Recognition of a helical surface on a PIN family toxin by a nanobody

A helical protein surface that mixes exposed hydrocarbon with acidic and basic side chains poses a double problem. A partner has to cover the nonpolar groups while compensating any charged group that it deprives of water. The target here, a putative bacterial toxin-antitoxin system toxin component of the PIN family, presents such a surface.

The target sequence is: MKIVLDTNVLISSILIEGSITDIALTKAEKYHDILCSDKIYGELVKALMLPKFDKYISRYRRKKFMESFENRATFVKVEEVINACRDPKDNMFLELAVSAKADLIITGDKDLLELNPFRGTQIISPKEFIEQI

The starting nanobody is: QVQLVESGGGLVQAGGSLRLSCAASGFTSRFLVMWWYRQAPGKEREWVAAIISSSDSTWYADSVKGRFTISRDNAKNTVYLQMNSLKPEDTAVYYCNVFVRVRRGTLEEYWGQGTQVTVSA

Computed backbone of the complex, before any changes:
């Protein structure tokens, strides 16, 4: 399946080994095609390099995570403009999903989950993804 | 060799404004994320503002939100920090930091040497 991951799912996965988000990322990497865009990747880099993470994960390990993710993901040029989210910064996940005809968006964000389904894309939690996919 | 050069620092009275610049040289790749940090004497370096090249999305620390504006000029490969309503607490050395995608799966991080901003009461 073609899958879009919320950046918060990615950040959570590196923070807590064995978490729901870590398991979800592992499953997505092993069995599915993870999609990304330049916009989403830039947001991931910005978010993950915040100084608040210095106490938990070295900058070197965070850099290596981002490099590994970029190598594993399929990058898609986003050509859609979507204004459906309460937080406009979250529209990028819908824009990628529509542009790439993604099967799933995986997120814990209630505002995104309430938009399920979105133009043929299912929007589900990491827990639902692990249990049902 | 890639170098980041900050400029535009100086001495200013409280309530004044300054515009900092960070120019990249010796490298032709576009930055992915650009950050401004600052460090006051005896304190830890803290994050101030960020801009994401692909979306022009901007982020600010709470202490500067509404007063500082980050922007960029792609033609000059330069990022700016417009600082308004300056306070003595803004006194610090200001550093630019960039992440550059050199090629797929390879990120490089660069720091400037800093520019002094001094805000007098």

Structures and binding changes alike are computed predictions, not measurements. Residues are numbered sequentially along each chain, without an antibody numbering scheme.

At the outset, nanobody residues V33, W35, W47 and F99 cover the target's V45, K46, M49, L50 and P51. CDR2 lies against target residues between D38 and K46, while CDR3 reaches the stretch from R59 to A73. Each step modifies the reference, the best design so far, and is compared with it.

Step 1, L107F, is predicted to diminish binding greatly. The CDR3 leucine rests against target Y41, M66 and E67, and its backbone hydrogen bonds to K63 and E67. With phenylalanine there is no reliable model of the complex, which suggests that a rigid ring fits this space poorly.

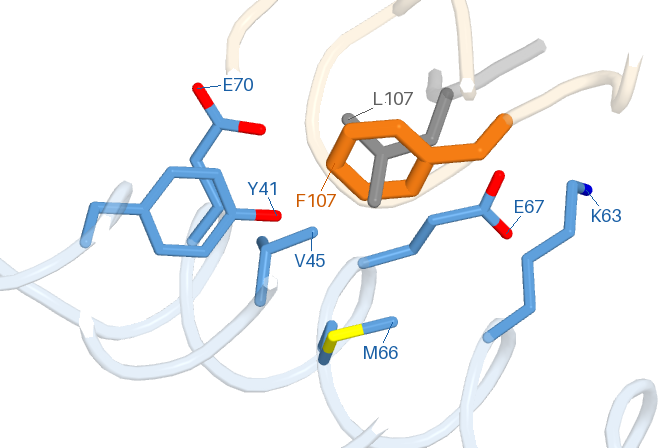
L107F is overlaid on the earlier pose near Y41, M66 and E67, with the old side chain gray, the new one orange and target residues blue. Throughout, dashed lines are the polar contacts of just the one model drawn; a bond that most other predictions lack is treated as absent in the text.

Step 2 combines T106S and E109D, and predicted affinity decreases sharply. In CDR3, T106 only grazes target E67 and E70, whereas E109 forms a salt bridge with target R59. The shorter aspartate may not reach that partner, but the variant's placement is uncertain and neither substitution is isolated.

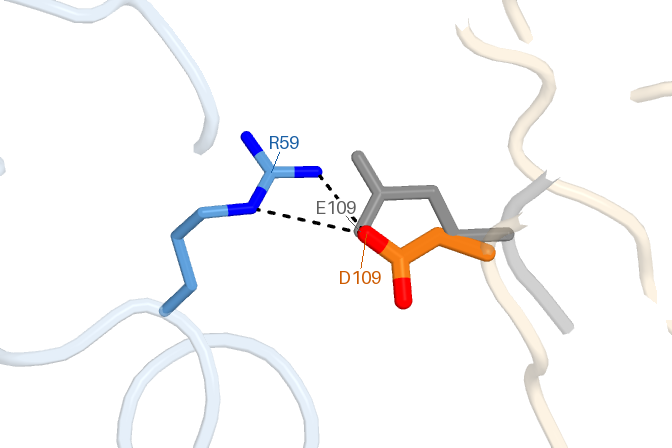
E109D is shown beside target R59.

Step 3, T58V with F99Y, leaves predicted binding about the same. Position 58 in CDR2 has no lasting target contact in either form. In CDR3, tyrosine preserves the phenylalanine's packing against target V45 and M49 and adds a hydrogen bond to R59, which may only repay the cost of dehydrating the hydroxyl. The reference is unchanged.

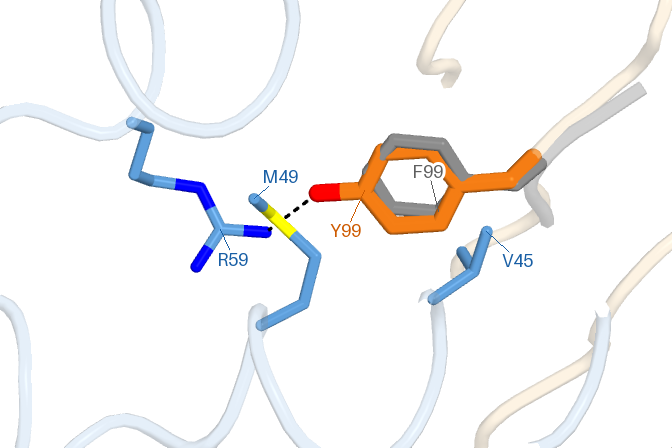
F99Y is shown with target V45, M49 and R59.

Step 4 introduces R30S and S55G, a pair expected to help. Position 30 in CDR1 makes no steady contact before or after, and glycine in CDR2 gives up the serine's contact with target K39, so the contacts do not explain the gain. Glycine may ease a turn in the loop, or losing the arginine may reduce distant repulsion. Both substitutions enter the reference.

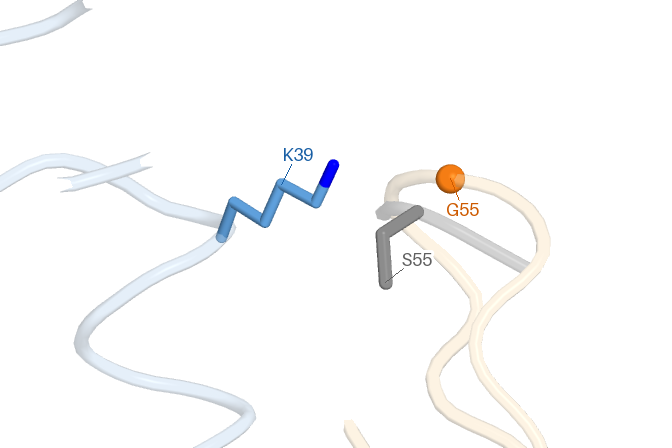
S55G is shown beside target K39.

In step 5, F99I is expected to hurt considerably. Isoleucine still meets target V45 and M49, but nanobody V33 and I52 both lose contact with target G42. A broad aromatic face at 99 may seat the nanobody in a way that a smaller, branched side chain cannot.

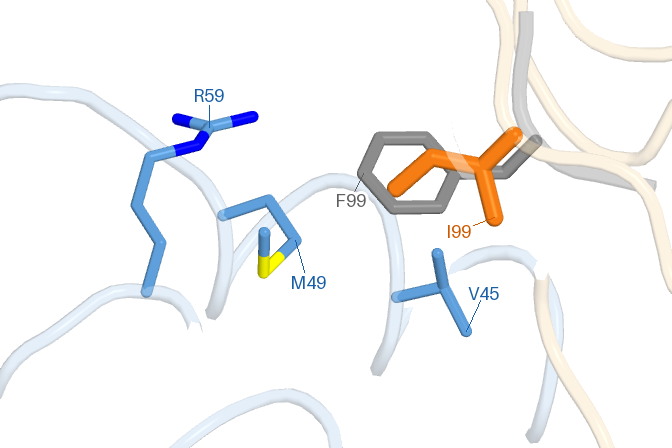
F99I is shown with target V45, M49 and R59.

Step 6 pairs I52Y with L107Y and brings a large decrease in predicted affinity. The CDR2 isoleucine lies on target G42 and E43, and the leucine on Y41, M66 and E67. The variant cannot be placed with confidence. Crowding at 107 would agree with step 1, although either tyrosine could be responsible.

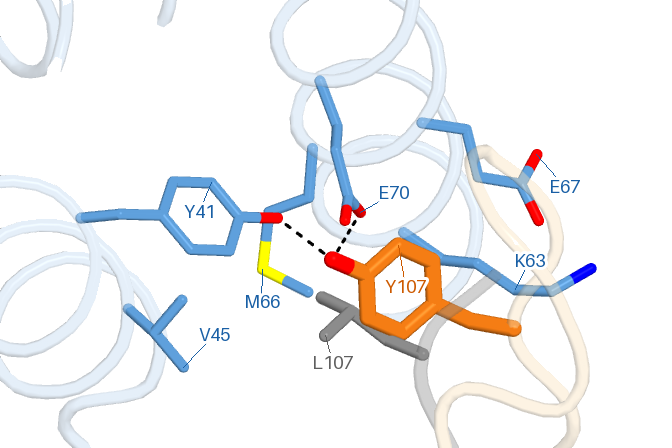
L107Y is shown among target Y41, M66 and E67.

Step 7, T106D, is predicted to diminish binding strongly. Threonine makes only glancing contact, but aspartate brings a negative charge close to target E67, and nanobody R101 loses its packing against target Y41. Repulsion is the likely cause, since charge acts even where side chains hardly touch.

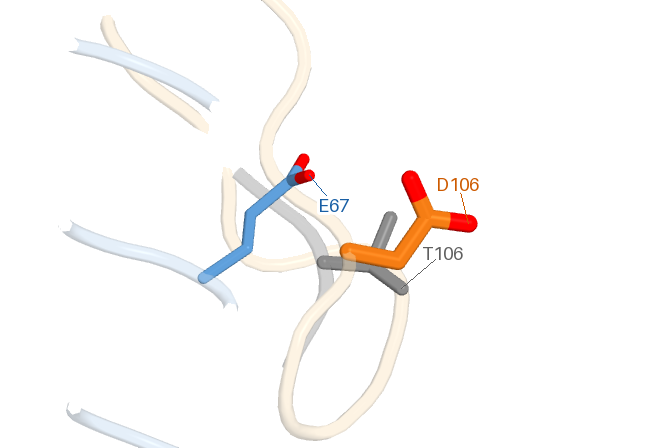
T106D is shown beside target E67.

With I52L and R104S in step 8, predicted affinity falls steeply. In the reference, I52 covers target G42 and E43, while R104 in CDR3 hydrogen bonds to the target backbone at E70, N71 and A73. Serine probably lacks the reach for these bonds, and leucine branches differently from isoleucine. No dependable structure emerges, and the two effects cannot be separated.

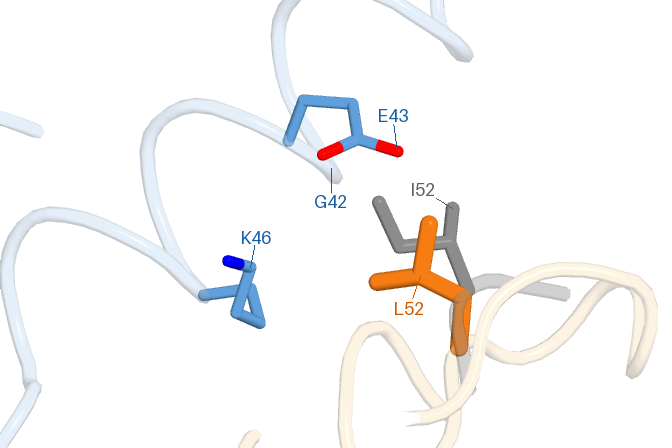
I52L is shown with target G42, E43 and K46.

Step 9, R104H with E109Y, is expected to hurt severely. Arginine suits the end of a target helix, where backbone carbonyls are exposed, and histidine is shorter and mostly neutral. Tyrosine, for its part, cannot reproduce the glutamate's salt bridge to target R59. Either loss could explain why the variant finds no convincing orientation.

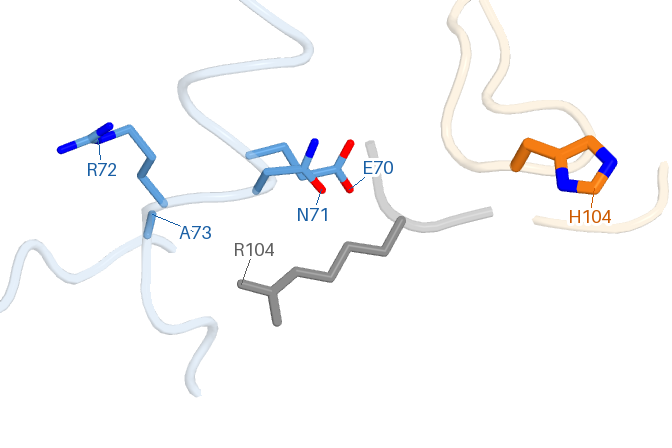
R104H is overlaid on the earlier pose near target E70, N71 and A73.

Step 10, I52V, is predicted to boost binding. Valine keeps the contacts with target G42 and E43 and also meets K46. Nearby, nanobody S54 gains a hydrogen bond to the backbone of target K39, and nanobody S57 and W59 gain hydrogen bonds to target E43. Trimming one carbon appears to let CDR2 settle against the helix, where the target's glycine permits a close approach. This variant becomes the reference.

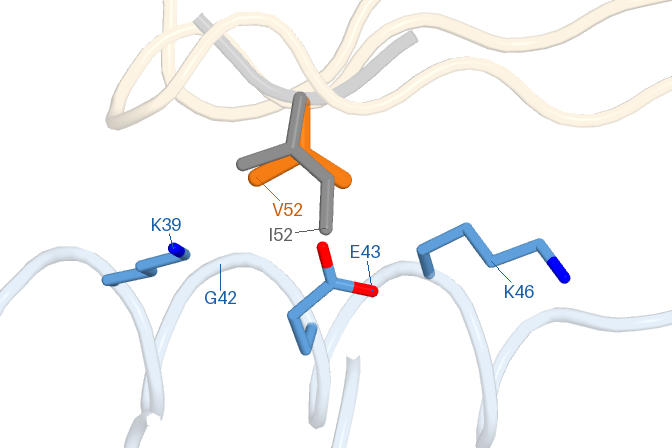
I52V is shown with target K39, G42, E43 and K46.

In step 11, S57E decreases predicted affinity by a wide margin. Glutamate trades the serine's hydrogen bond to target E43 for a salt bridge with K39. Meanwhile nanobody V52 loses contact with target E43 and K46, and nanobody S54 loses its bond to the K39 backbone. The new ion pair seems to come at the expense of the whole loop's fit.

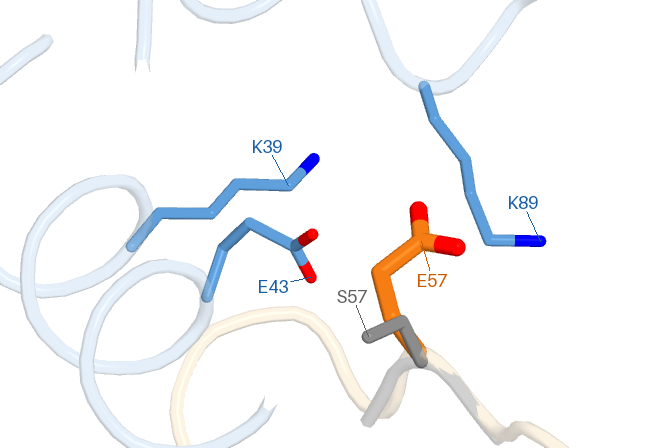
S57E is shown with target K39, E43 and K89.

Step 12, E108Y, is expected to hurt. Neither residue at this CDR3 position holds a steady contact with the target. Nanobody R101 again loses its packing against target Y41, which hints at a shift in the loop, but the contacts give no direct explanation.

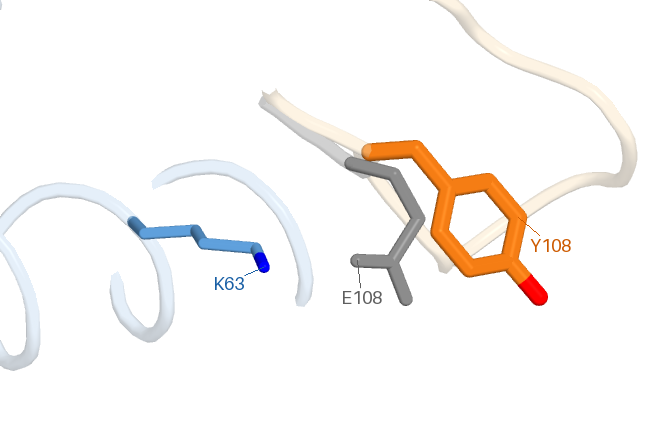
E108Y is shown with target K63.

Step 13 makes the substitution V52M, which is predicted to diminish binding greatly. Methionine retains only target G42 among the valine's partners, and nanobody S54 loses its contacts with target D38 and K39, including the backbone hydrogen bond. The longer side chain probably props CDR2 away from the helix, the converse of step 10.

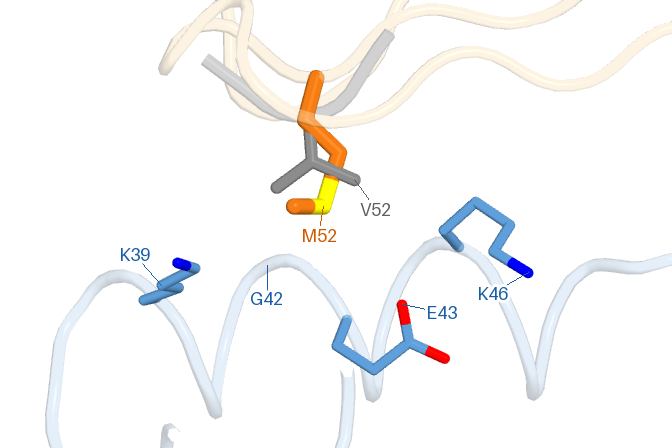
V52M is shown with target K39, G42, E43 and K46.

Step 14 joins V33Q to R104L, and predicted affinity drops sharply. Glutamine puts a longer, polar group where the CDR1 valine meets target G42, V45 and K46. The leucine side chain cannot donate the arginine's hydrogen bonds to the target backbone. Both are plausible causes, but the modelled complex is too uncertain to show new contacts.

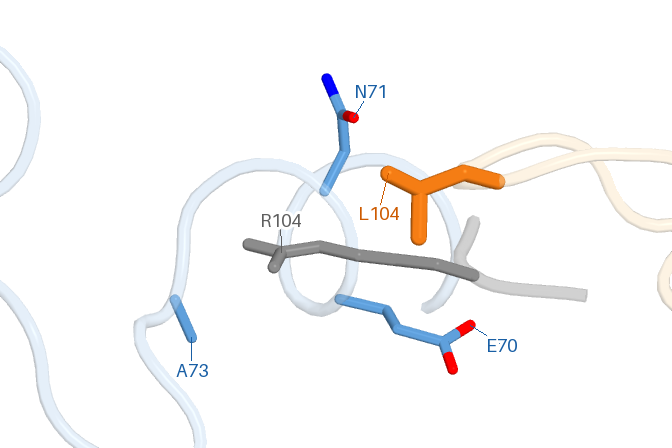
R104L is shown with target E70, N71 and A73.

In step 15, R101W and G105L together are expected to hurt greatly. Nanobody R101 forms salt bridges with target D38 and E70, which tryptophan cannot do. The backbone of G105 hydrogen bonds to target E70, a close approach that a side chain might obstruct. The variant has no reliable placement, and the share of each substitution is unknown.

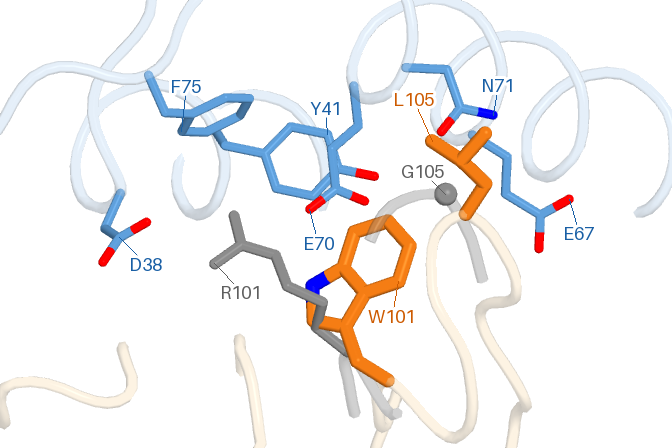
R101W and G105L are overlaid on the earlier pose near target D38, Y41, E67 and E70.

Step 16 combines F99W with R103H, and predicted affinity increases. Tryptophan keeps the packing against target V45 and M49 and extends it to K63, while CDR3 position 103 only brushes target E70 before and after. The larger ring is a plausible source of the gain, consistent with steps 3 and 5, though histidine may contribute. Both substitutions are carried forward.

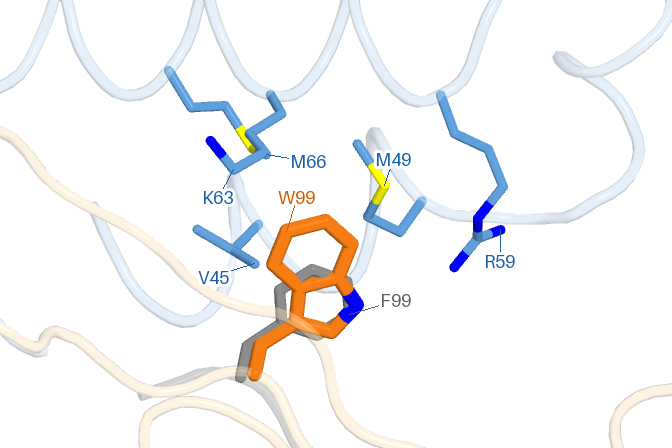
F99W is shown with target V45, M49 and K63.

Step 17, V52Y with G105H, is predicted to diminish binding severely. Rings replace the valine that fits against target G42, E43 and K46 and the glycine whose backbone bonds to target E70. No trustworthy arrangement results, and crowding at either position could account for it.

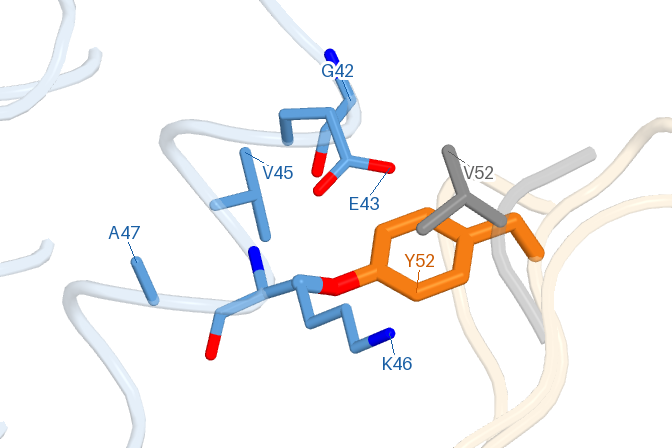
V52Y is shown with target G42, E43 and K46.

The best design overall is that of step 16, which carries R30S, I52V, S55G, F99W and R103H. Its interface is modelled with confidence, and its predicted binding is far better than that of the starting nanobody.

Its sequence is: QVQLVESGGGLVQAGGSLRLSCAASGFTSSFLVMWWYRQAPGKEREWVAAIVSSGDSTWYADSVKGRFTISRDNAKNTVYLQMNSLKPEDTAVYYCNVWVRVHRGTLEEYWGQGTQVTVSA

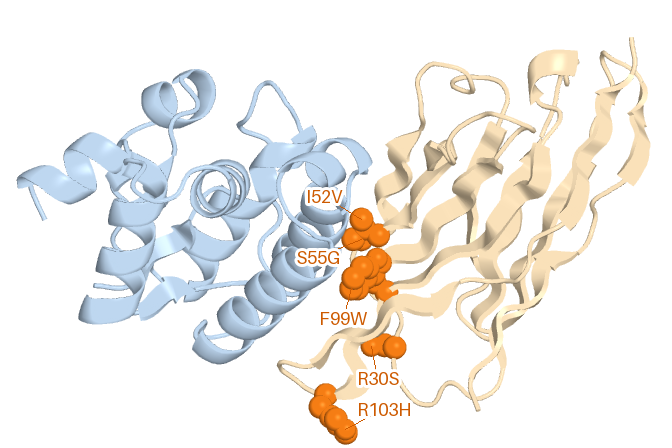
The final complex is shown with the target pale blue, the nanobody pale orange and the side chains that differ from the start as orange spheres.

The predictions favor a binder with a nonpolar center and closely fitted polar edges. Nanobody L32, V33, W35 and W47 cover the target from Y41 to P51, beside an aromatic residue at 99, which is tryptophan in the best design. Bulk suits only some positions, however. Leucine is favored over an aromatic ring at 107, and a compact valine at 52, apparently because it lets S54, S57 and W59 hydrogen bond to the target helix.

In CDR3, the predictions favor keeping R101 against target D38 and E70, R104 and G105 at the helix end around E70, and E109 against target R59, although these positions are varied only in paired substitutions. They disfavor long or bulky side chains at 52, isoleucine in place of the ring at 99, and acidic residues at 57 or 106, next to the target's own glutamates.